Side-chain replacements in a minibinder against an inner spore coat enzyme

The binder covered a largely helical surface, bordered by loops, on an enzyme component of the inner spore coat of Bacillales. The surface mixed leucines and aromatic rings with polar and charged side chains. The target sequence may represent one domain of the protein, and the binder had 66 residues in three helices.

Target sequence: MWFYEKALQFPVRVSKCDVRMAKFLFEAYGGPNGPLSQALCYLNQRYTMPPQVIAILNDIGTEELAHLEMVATMIYKLTKDATVEQLVDAGLGGYYAEHGRDLFYQNAQGVRWTASYIQAVGDPIANLNEDIALEERGRAMYQNLIDLTDDVDLQDALKFLRERDIVHSLRFREAVEILKGEEFETGKE

Starting binder sequence: SILDDIAMIRRAADLFRRLGDGEDVSEREFRRTERRDLDYLRRTSLDLYYAFASVFAGFYREFYGN

The two are predicted to dock like this:
Amino acid sequence: MWFYEKALQFPVRVSKCDVRMAKFLFEAYGGPNGPLSQALCYLNQRYTMPPQVIAILNDIGTEELAHLEMVATMIYKLTKDATVEQLVDAGLGGYYAEHGRDLFYQNAQGVRWTASYIQAVGDPIANLNEDIALEERGRAMYQNLIDLTDDVDLQDALKFLRERDIVHSLRFREAVEILKGEEFETGKE
Amino acid sequence: SILDDIAMIRRAADLFRRLGDGEDVSEREFRRTERRDLDYLRRTSLDLYYAFASVFAGFYREFYGN
Repeated sequence: MWFYEKALQFPVRVSKCDVRMAKFLFEAYGGPNGPLSQALCYLNQRYTMPPQVIAILNDIGTEELAHLEMVATMIYKLTKDATVEQLVDAGLGGYYAEHGRDLFYQNAQGVRWTASYIQAVGDPIANLNEDIALEERGRAMYQNLIDLTDDVDLQDALKFLRERDIVHSLRFREAVEILKGEEFETGKE
Repeated sequence: SILDDIAMIRRAADLFRRLGDGEDVSEREFRRTERRDLDYLRRTSLDLYYAFASVFAGFYREFYGN
């Protein structure tokens, strides 16, 4: 049995104000391979998935919302004391002109989050294979973000997130095997 | 604000996790959370609004819709 904690799943500590790195973290916050896309993909899929895998989709989908909270907290802590000059110098002048200090759902290049990032195609096996690939892309994204910072506290939180995506990929592979064993035996649709 | 985004994420995560874990969440609490989050998202991102609305609707049908 797994309990939801009302605290961050992993502590988010940052060494200093770092607006440049906060800009890169938008790739996780509002990009196609980050926890927002992952959570919405899995939670939208679960409604019509076979009962044997609903718990896996709910567990991972809600965990990805907890990961999204971690990423939002990283961006907050990296920027809360930033001056407007620091925001402009990091390339967020245009962002600031539009959104001020609000967090907006976009990737690191300013592309707004779109529902086109998530997939549900009515076939449970195809959906789960998309979910496996999405977790693998998330893992790769977190590694790229780790490579972009020398803040060891931030790296620790990003490594935690990367390792969670590895575990999620494995759980979705197990879900595929569960359905293959059950579906092909019964012939249910 | 950033803090408003974090609060919205936290409300959604808490609600969906508790429902999935079998906790008895009142319909009134569900609808209050849904309204707060969807009102916020409607003013922020229409794509996210519809994606979250779909998730809320699925949970509602499962746990409160007969």

All structures and changes in binding were predicted by computation, and none was confirmed by measurement. Each design was made from the running best and compared with it. Replacements always refer to the binder, and target residues are identified as such.

Design 1. V55I, in helix 3, was predicted to be deleterious. Valine had packed against target L43 and N44, and the longer isoleucine also reached target L40. However, binder D47 lost its hydrogen bonds to target T114 and the backbone of target A115, suggesting that the added methyl group shifted the helix. The starting binder remained the running best.

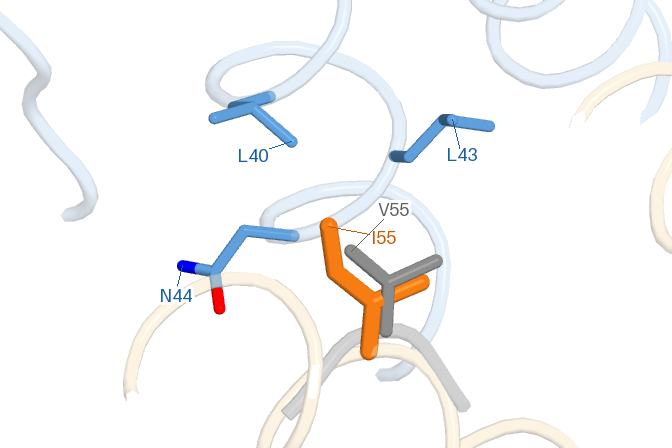
V55I beside target L40, L43 and N44, with the old side chain in gray, the new one in orange and target residues in blue. Only one of the repeated predictions is pictured each time, with dashes for its possible hydrogen bonds; the text goes by what most predictions agree on, which may be fewer bonds.

Design 2. With A51I, also in helix 3, predicted affinity fell. Alanine had rested on target L40 and W113, with a backbone hydrogen bond to target N44. Isoleucine kept only L40 and reached target A115 and I118 instead, while binder D47 separated from target T114. The side chain may have been too long to sit against the tryptophan, and it was not kept.

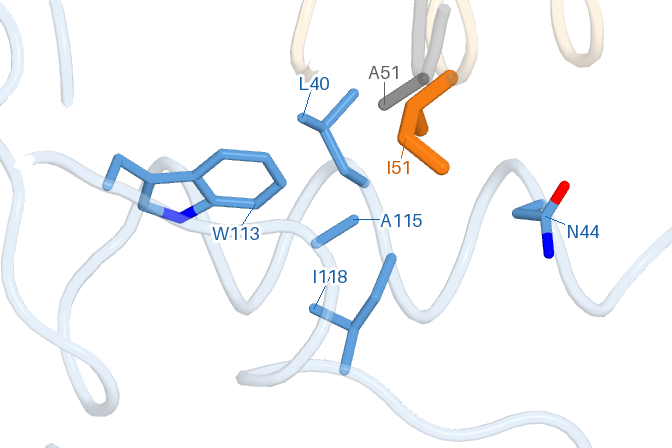
A51I with target L40, N44, W113, A115 and I118.

Design 3. F59Y, late in helix 3, was superior by the score. The ring stayed against target R46, left target L43 and gained a hydrogen bond to target N58. Binder R61 also formed one with target Y47. Tyrosine probably suited this polar edge because it adds a hydroxyl while preserving the aromatic face. This design became the running best.

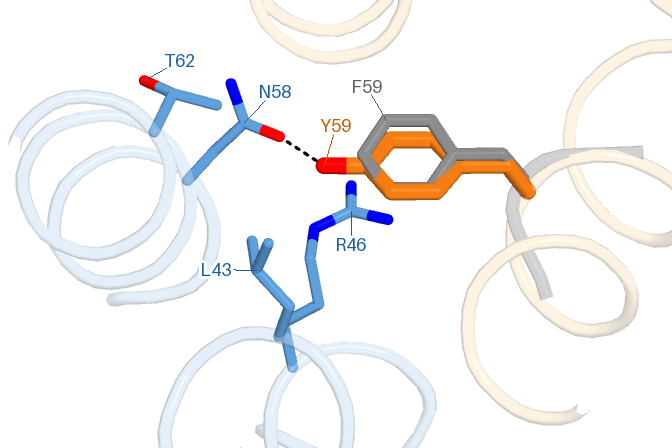
F59Y with target L43, R46, N58 and T62.

Design 4. The combination of S1P at the N terminus, A13V in helix 1 and Y59Q in helix 3 was inferior by the score. Proline lost the backbone hydrogen bond to target D102, and glutamine stayed on target R46 without bonding to target N58. Valine added target A66 to its contact with target L65. Binder F52 gained packing, but binder D5, I6 and I9 each lost some. No single cause could be assigned, and the set was discarded.

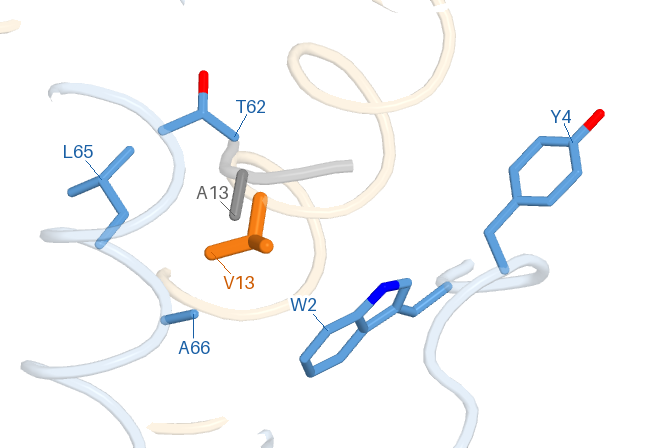
A13V with target W2, Y4, T62, L65 and A66.

Design 5. I9K and R17H in helix 1, with D47T and E62R in helix 3, lowered predicted affinity sharply. The complex could not be modelled reliably, so only the former contacts offered clues. I9 had lain on target L65, L68 and E69, a partly nonpolar site likely to disfavor lysine. R17 and E62 had formed salt bridges with target D59 and R46, respectively, and D47 had bonded to the target's T114 loop. The running best was unchanged.

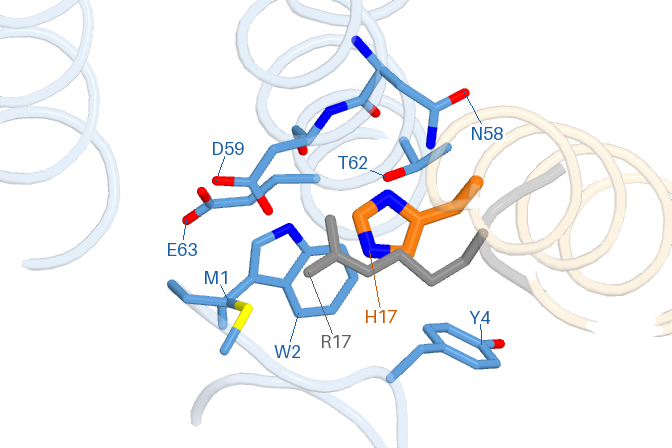
R17H laid onto the earlier design's pose, with target M1, W2, Y4, N58, D59, T62 and E63.

Design 6. A12D and F16A in helix 1, with A51V in helix 3, were predicted to be strongly deleterious. The binder's position became uncertain. Previously, A12 had grazed target L65, F16 had covered target L43 and L65, and A51 had met target L40 and W113. Removing a large ring and placing a charge near leucine could both be costly, but neither was tested alone. None was carried forward.

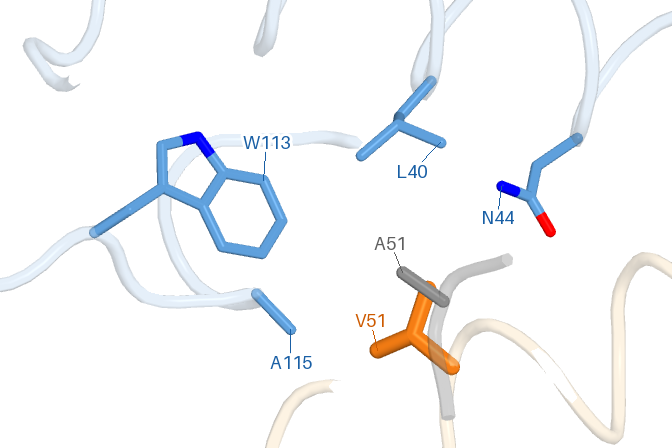
A51V laid onto the earlier design's pose, with target L40, N44, W113 and A115.

Design 7. V55I, now in the binder carrying Y59, was inferior by the score. Isoleucine again added target L40 to its contacts with target L43 and N44, but this time binder A51 lost its hold on L40. The new contact apparently came at a neighbor's expense, and valine was retained.

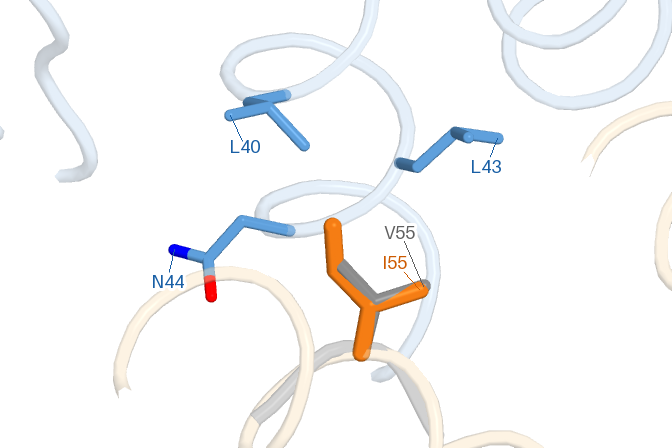
V55I with target L40, L43 and N44.

Design 8. Predicted affinity fell with I9F in helix 1, E23D in the following loop, and S54R and V55I in helix 3. Phenylalanine kept target L65, L68 and E69 and extended to target Y105, from which binder D5 detached, possibly through crowding. R54 lost serine's hydrogen bond to target N44. I55 also left N44, keeping target L43 and making a backbone bond to target Y47. Position 23 stayed clear of the target. Despite new contacts from binder R10 and S45, the set was dropped.

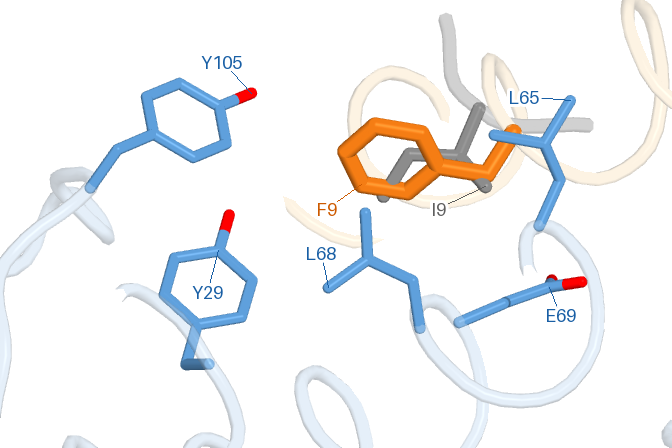
I9F with target Y29, L65, L68, E69 and Y105.

Design 9. A13L and R17V in helix 1, with D47H and L48A in helix 3, were far inferior by the score. No dependable binding arrangement emerged. A13 had touched target L65, R17 had paired with target D59, D47 had bonded to target T114 and A115, and L48 had nestled among target L36, Y105 and W113. Losing charge pairing and nonpolar bulk together plausibly weakened both helices' anchors. The running best stood.

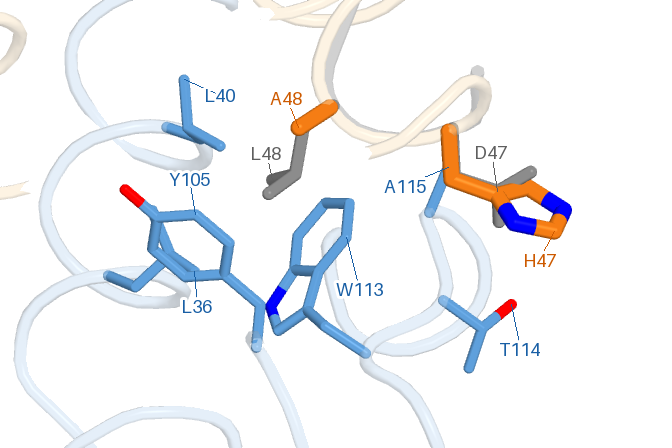
D47H and L48A laid onto the earlier design's pose, with target L36, L40, Y105, W113, T114 and A115.

Design 10. With I2G, R10M and R17F in helix 1 and E62R in helix 3, predicted affinity fell steeply. The model did not settle on a trustworthy placement. Glycine removed the side chain that had covered target Y76 and L103. The other replacements removed the charges that had paired with target E69, D59 and R46, the last substituting a like charge. Their separate effects were unresolved, and all were discarded.

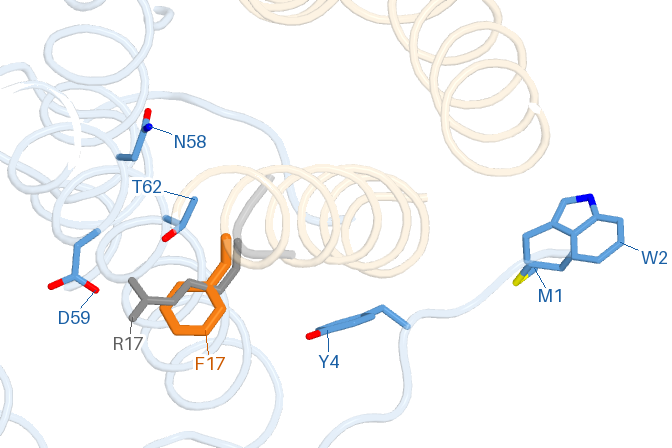
R17F with target M1, W2, Y4, N58, D59 and T62.

Design 11. I6L, in helix 1, was predicted to be neutral. Leucine kept the contact with target E69 but not with target A72, and binder R61 lost its bond to target Y47. The position appeared to tolerate either similarly sized nonpolar side chain, and isoleucine stayed.

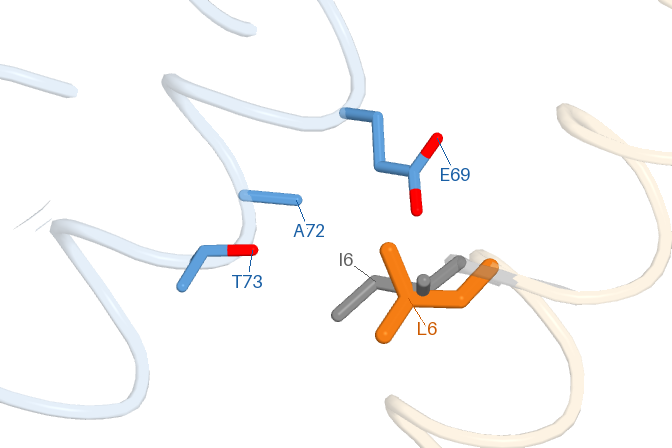
I6L with target E69, A72 and T73.

Design 12. Predicted affinity rose with A13R in helix 1 and D37N and T44V in helix 2. Alanine had reached only target L65, whereas arginine, whose long stem can pack like a hydrocarbon, also lay on target T62 and A66. Valine, a nonpolar counterpart of threonine, added target F104 to the contact with target Y105. Position 37 made no lasting contact in either form. Binder I6, D14 and R17 lost some packing, while D47 gained some. Broader coverage at 13 and 44 may have helped, though neither was isolated. All three entered the running best.

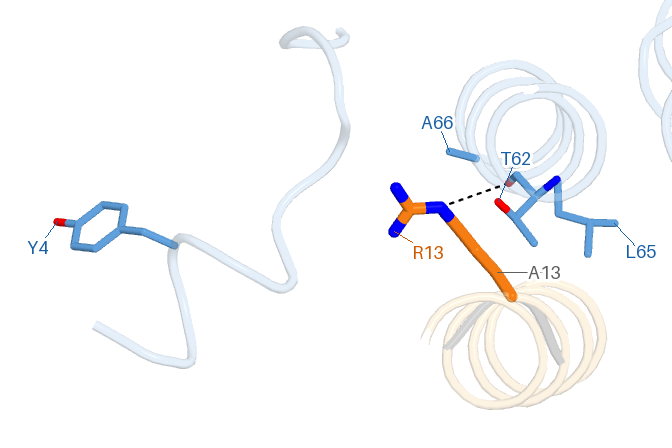
A13R with target Y4, T62, L65 and A66.

Design 13. D5N, in helix 1, left predicted affinity essentially unchanged. Asparagine kept aspartate's packing and hydrogen bond with target Y105. Its amide can both donate and accept hydrogen bonds, and new ones appeared to target Y29 and the backbone of target L103. These contacts did not explain the flat result, and the replacement was not adopted here.

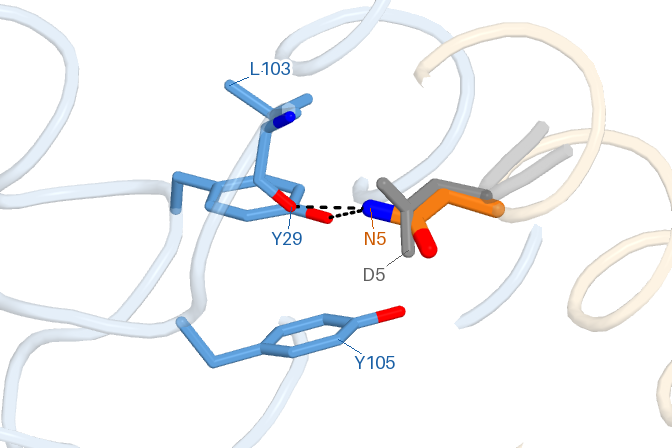
D5N with target Y29, L103 and Y105.

Design 14. D5N in helix 1, with A51V, V55I and R61D in helix 3, was predicted to be beneficial. N5 bonded to target Y29 and L103, retaining only packing with target Y105. V51 kept target L40 and W113 and added target I118, although its backbone bond to target N44 disappeared. I55 added L40 to its contacts with target L43 and N44, and D61 engaged target Y47 as arginine had. Because V55I alone had been unfavorable in earlier backgrounds, its effect may depend on its neighbors, with V51 and I55 perhaps fitting around L40 together. The whole set joined the running best, with individual contributions unknown.

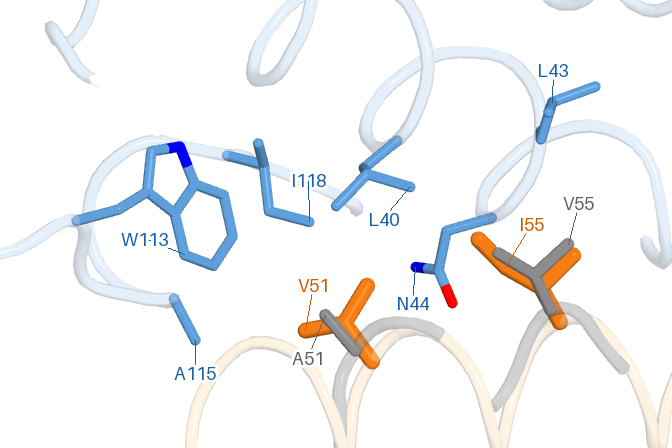
A51V and V55I with target L40, L43, N44, W113, A115 and I118.

Design 15. G20L, in helix 1, was inferior by the score. Leucine pressed against target N58, which glycine had only skimmed. Binder F16 lost its backbone bond to N58, R13 left target T62, and V51 left target W113, although I6 and F16 gained packing. The bulk probably nudged the binder out of position, and glycine was kept.

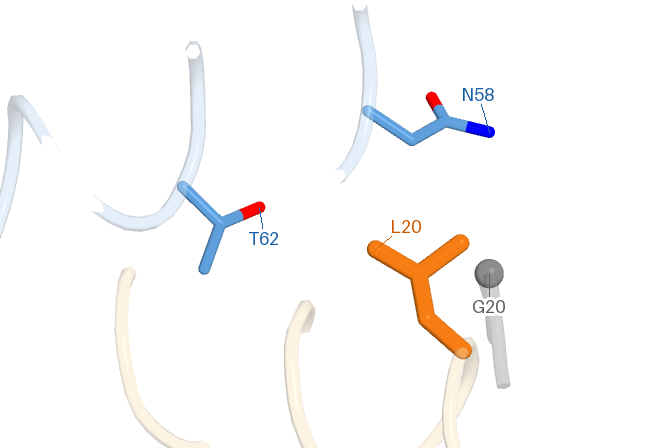
G20L with target N58 and T62.

Design 14 was the overall best. It was far superior to the starting binder by the score, and its interface was modelled with confidence. It carried D5N, A13R, D37N, T44V, A51V, V55I, F59Y and R61D.

Final binder sequence: SILDNIAMIRRARDLFRRLGDGEDVSEREFRRTERRNLDYLRRVSLDLYYVFASIFAGYYDEFYGN

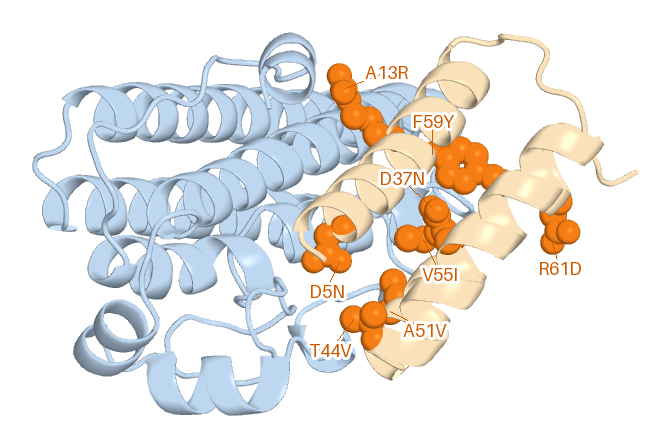
The final complex, with the target in pale blue, the binder in pale orange and side chains that differ from the start as orange spheres.

The predictions favored a nonpolar core on the binder: I9 and F16 against target L65, L68 and L43, and V44, L48, V51, F52 and I55 across target L36, L40, F104, Y105 and W113. Binder I2 on target Y76 and L103, and the stem of binder R13, extended this surface. Around it, they favored matched charges, with binder R10, R17 and E62 facing target E69, D59 and R46. Hydrogen bonds came from binder D47 to target T114 and A115, S54 to target N44, and Y59 to target N58. F59Y was the only gain isolated to one replacement, while position 5 accepted aspartate or asparagine and position 6 isoleucine or leucine.

The predictions argued against leucine at binder position 20, isoleucine at 51, and isoleucine at 55 as a lone change. Above all, they disfavored combinations that stripped large nonpolar side chains or broke salt bridges, although no single replacement could be blamed in those sets.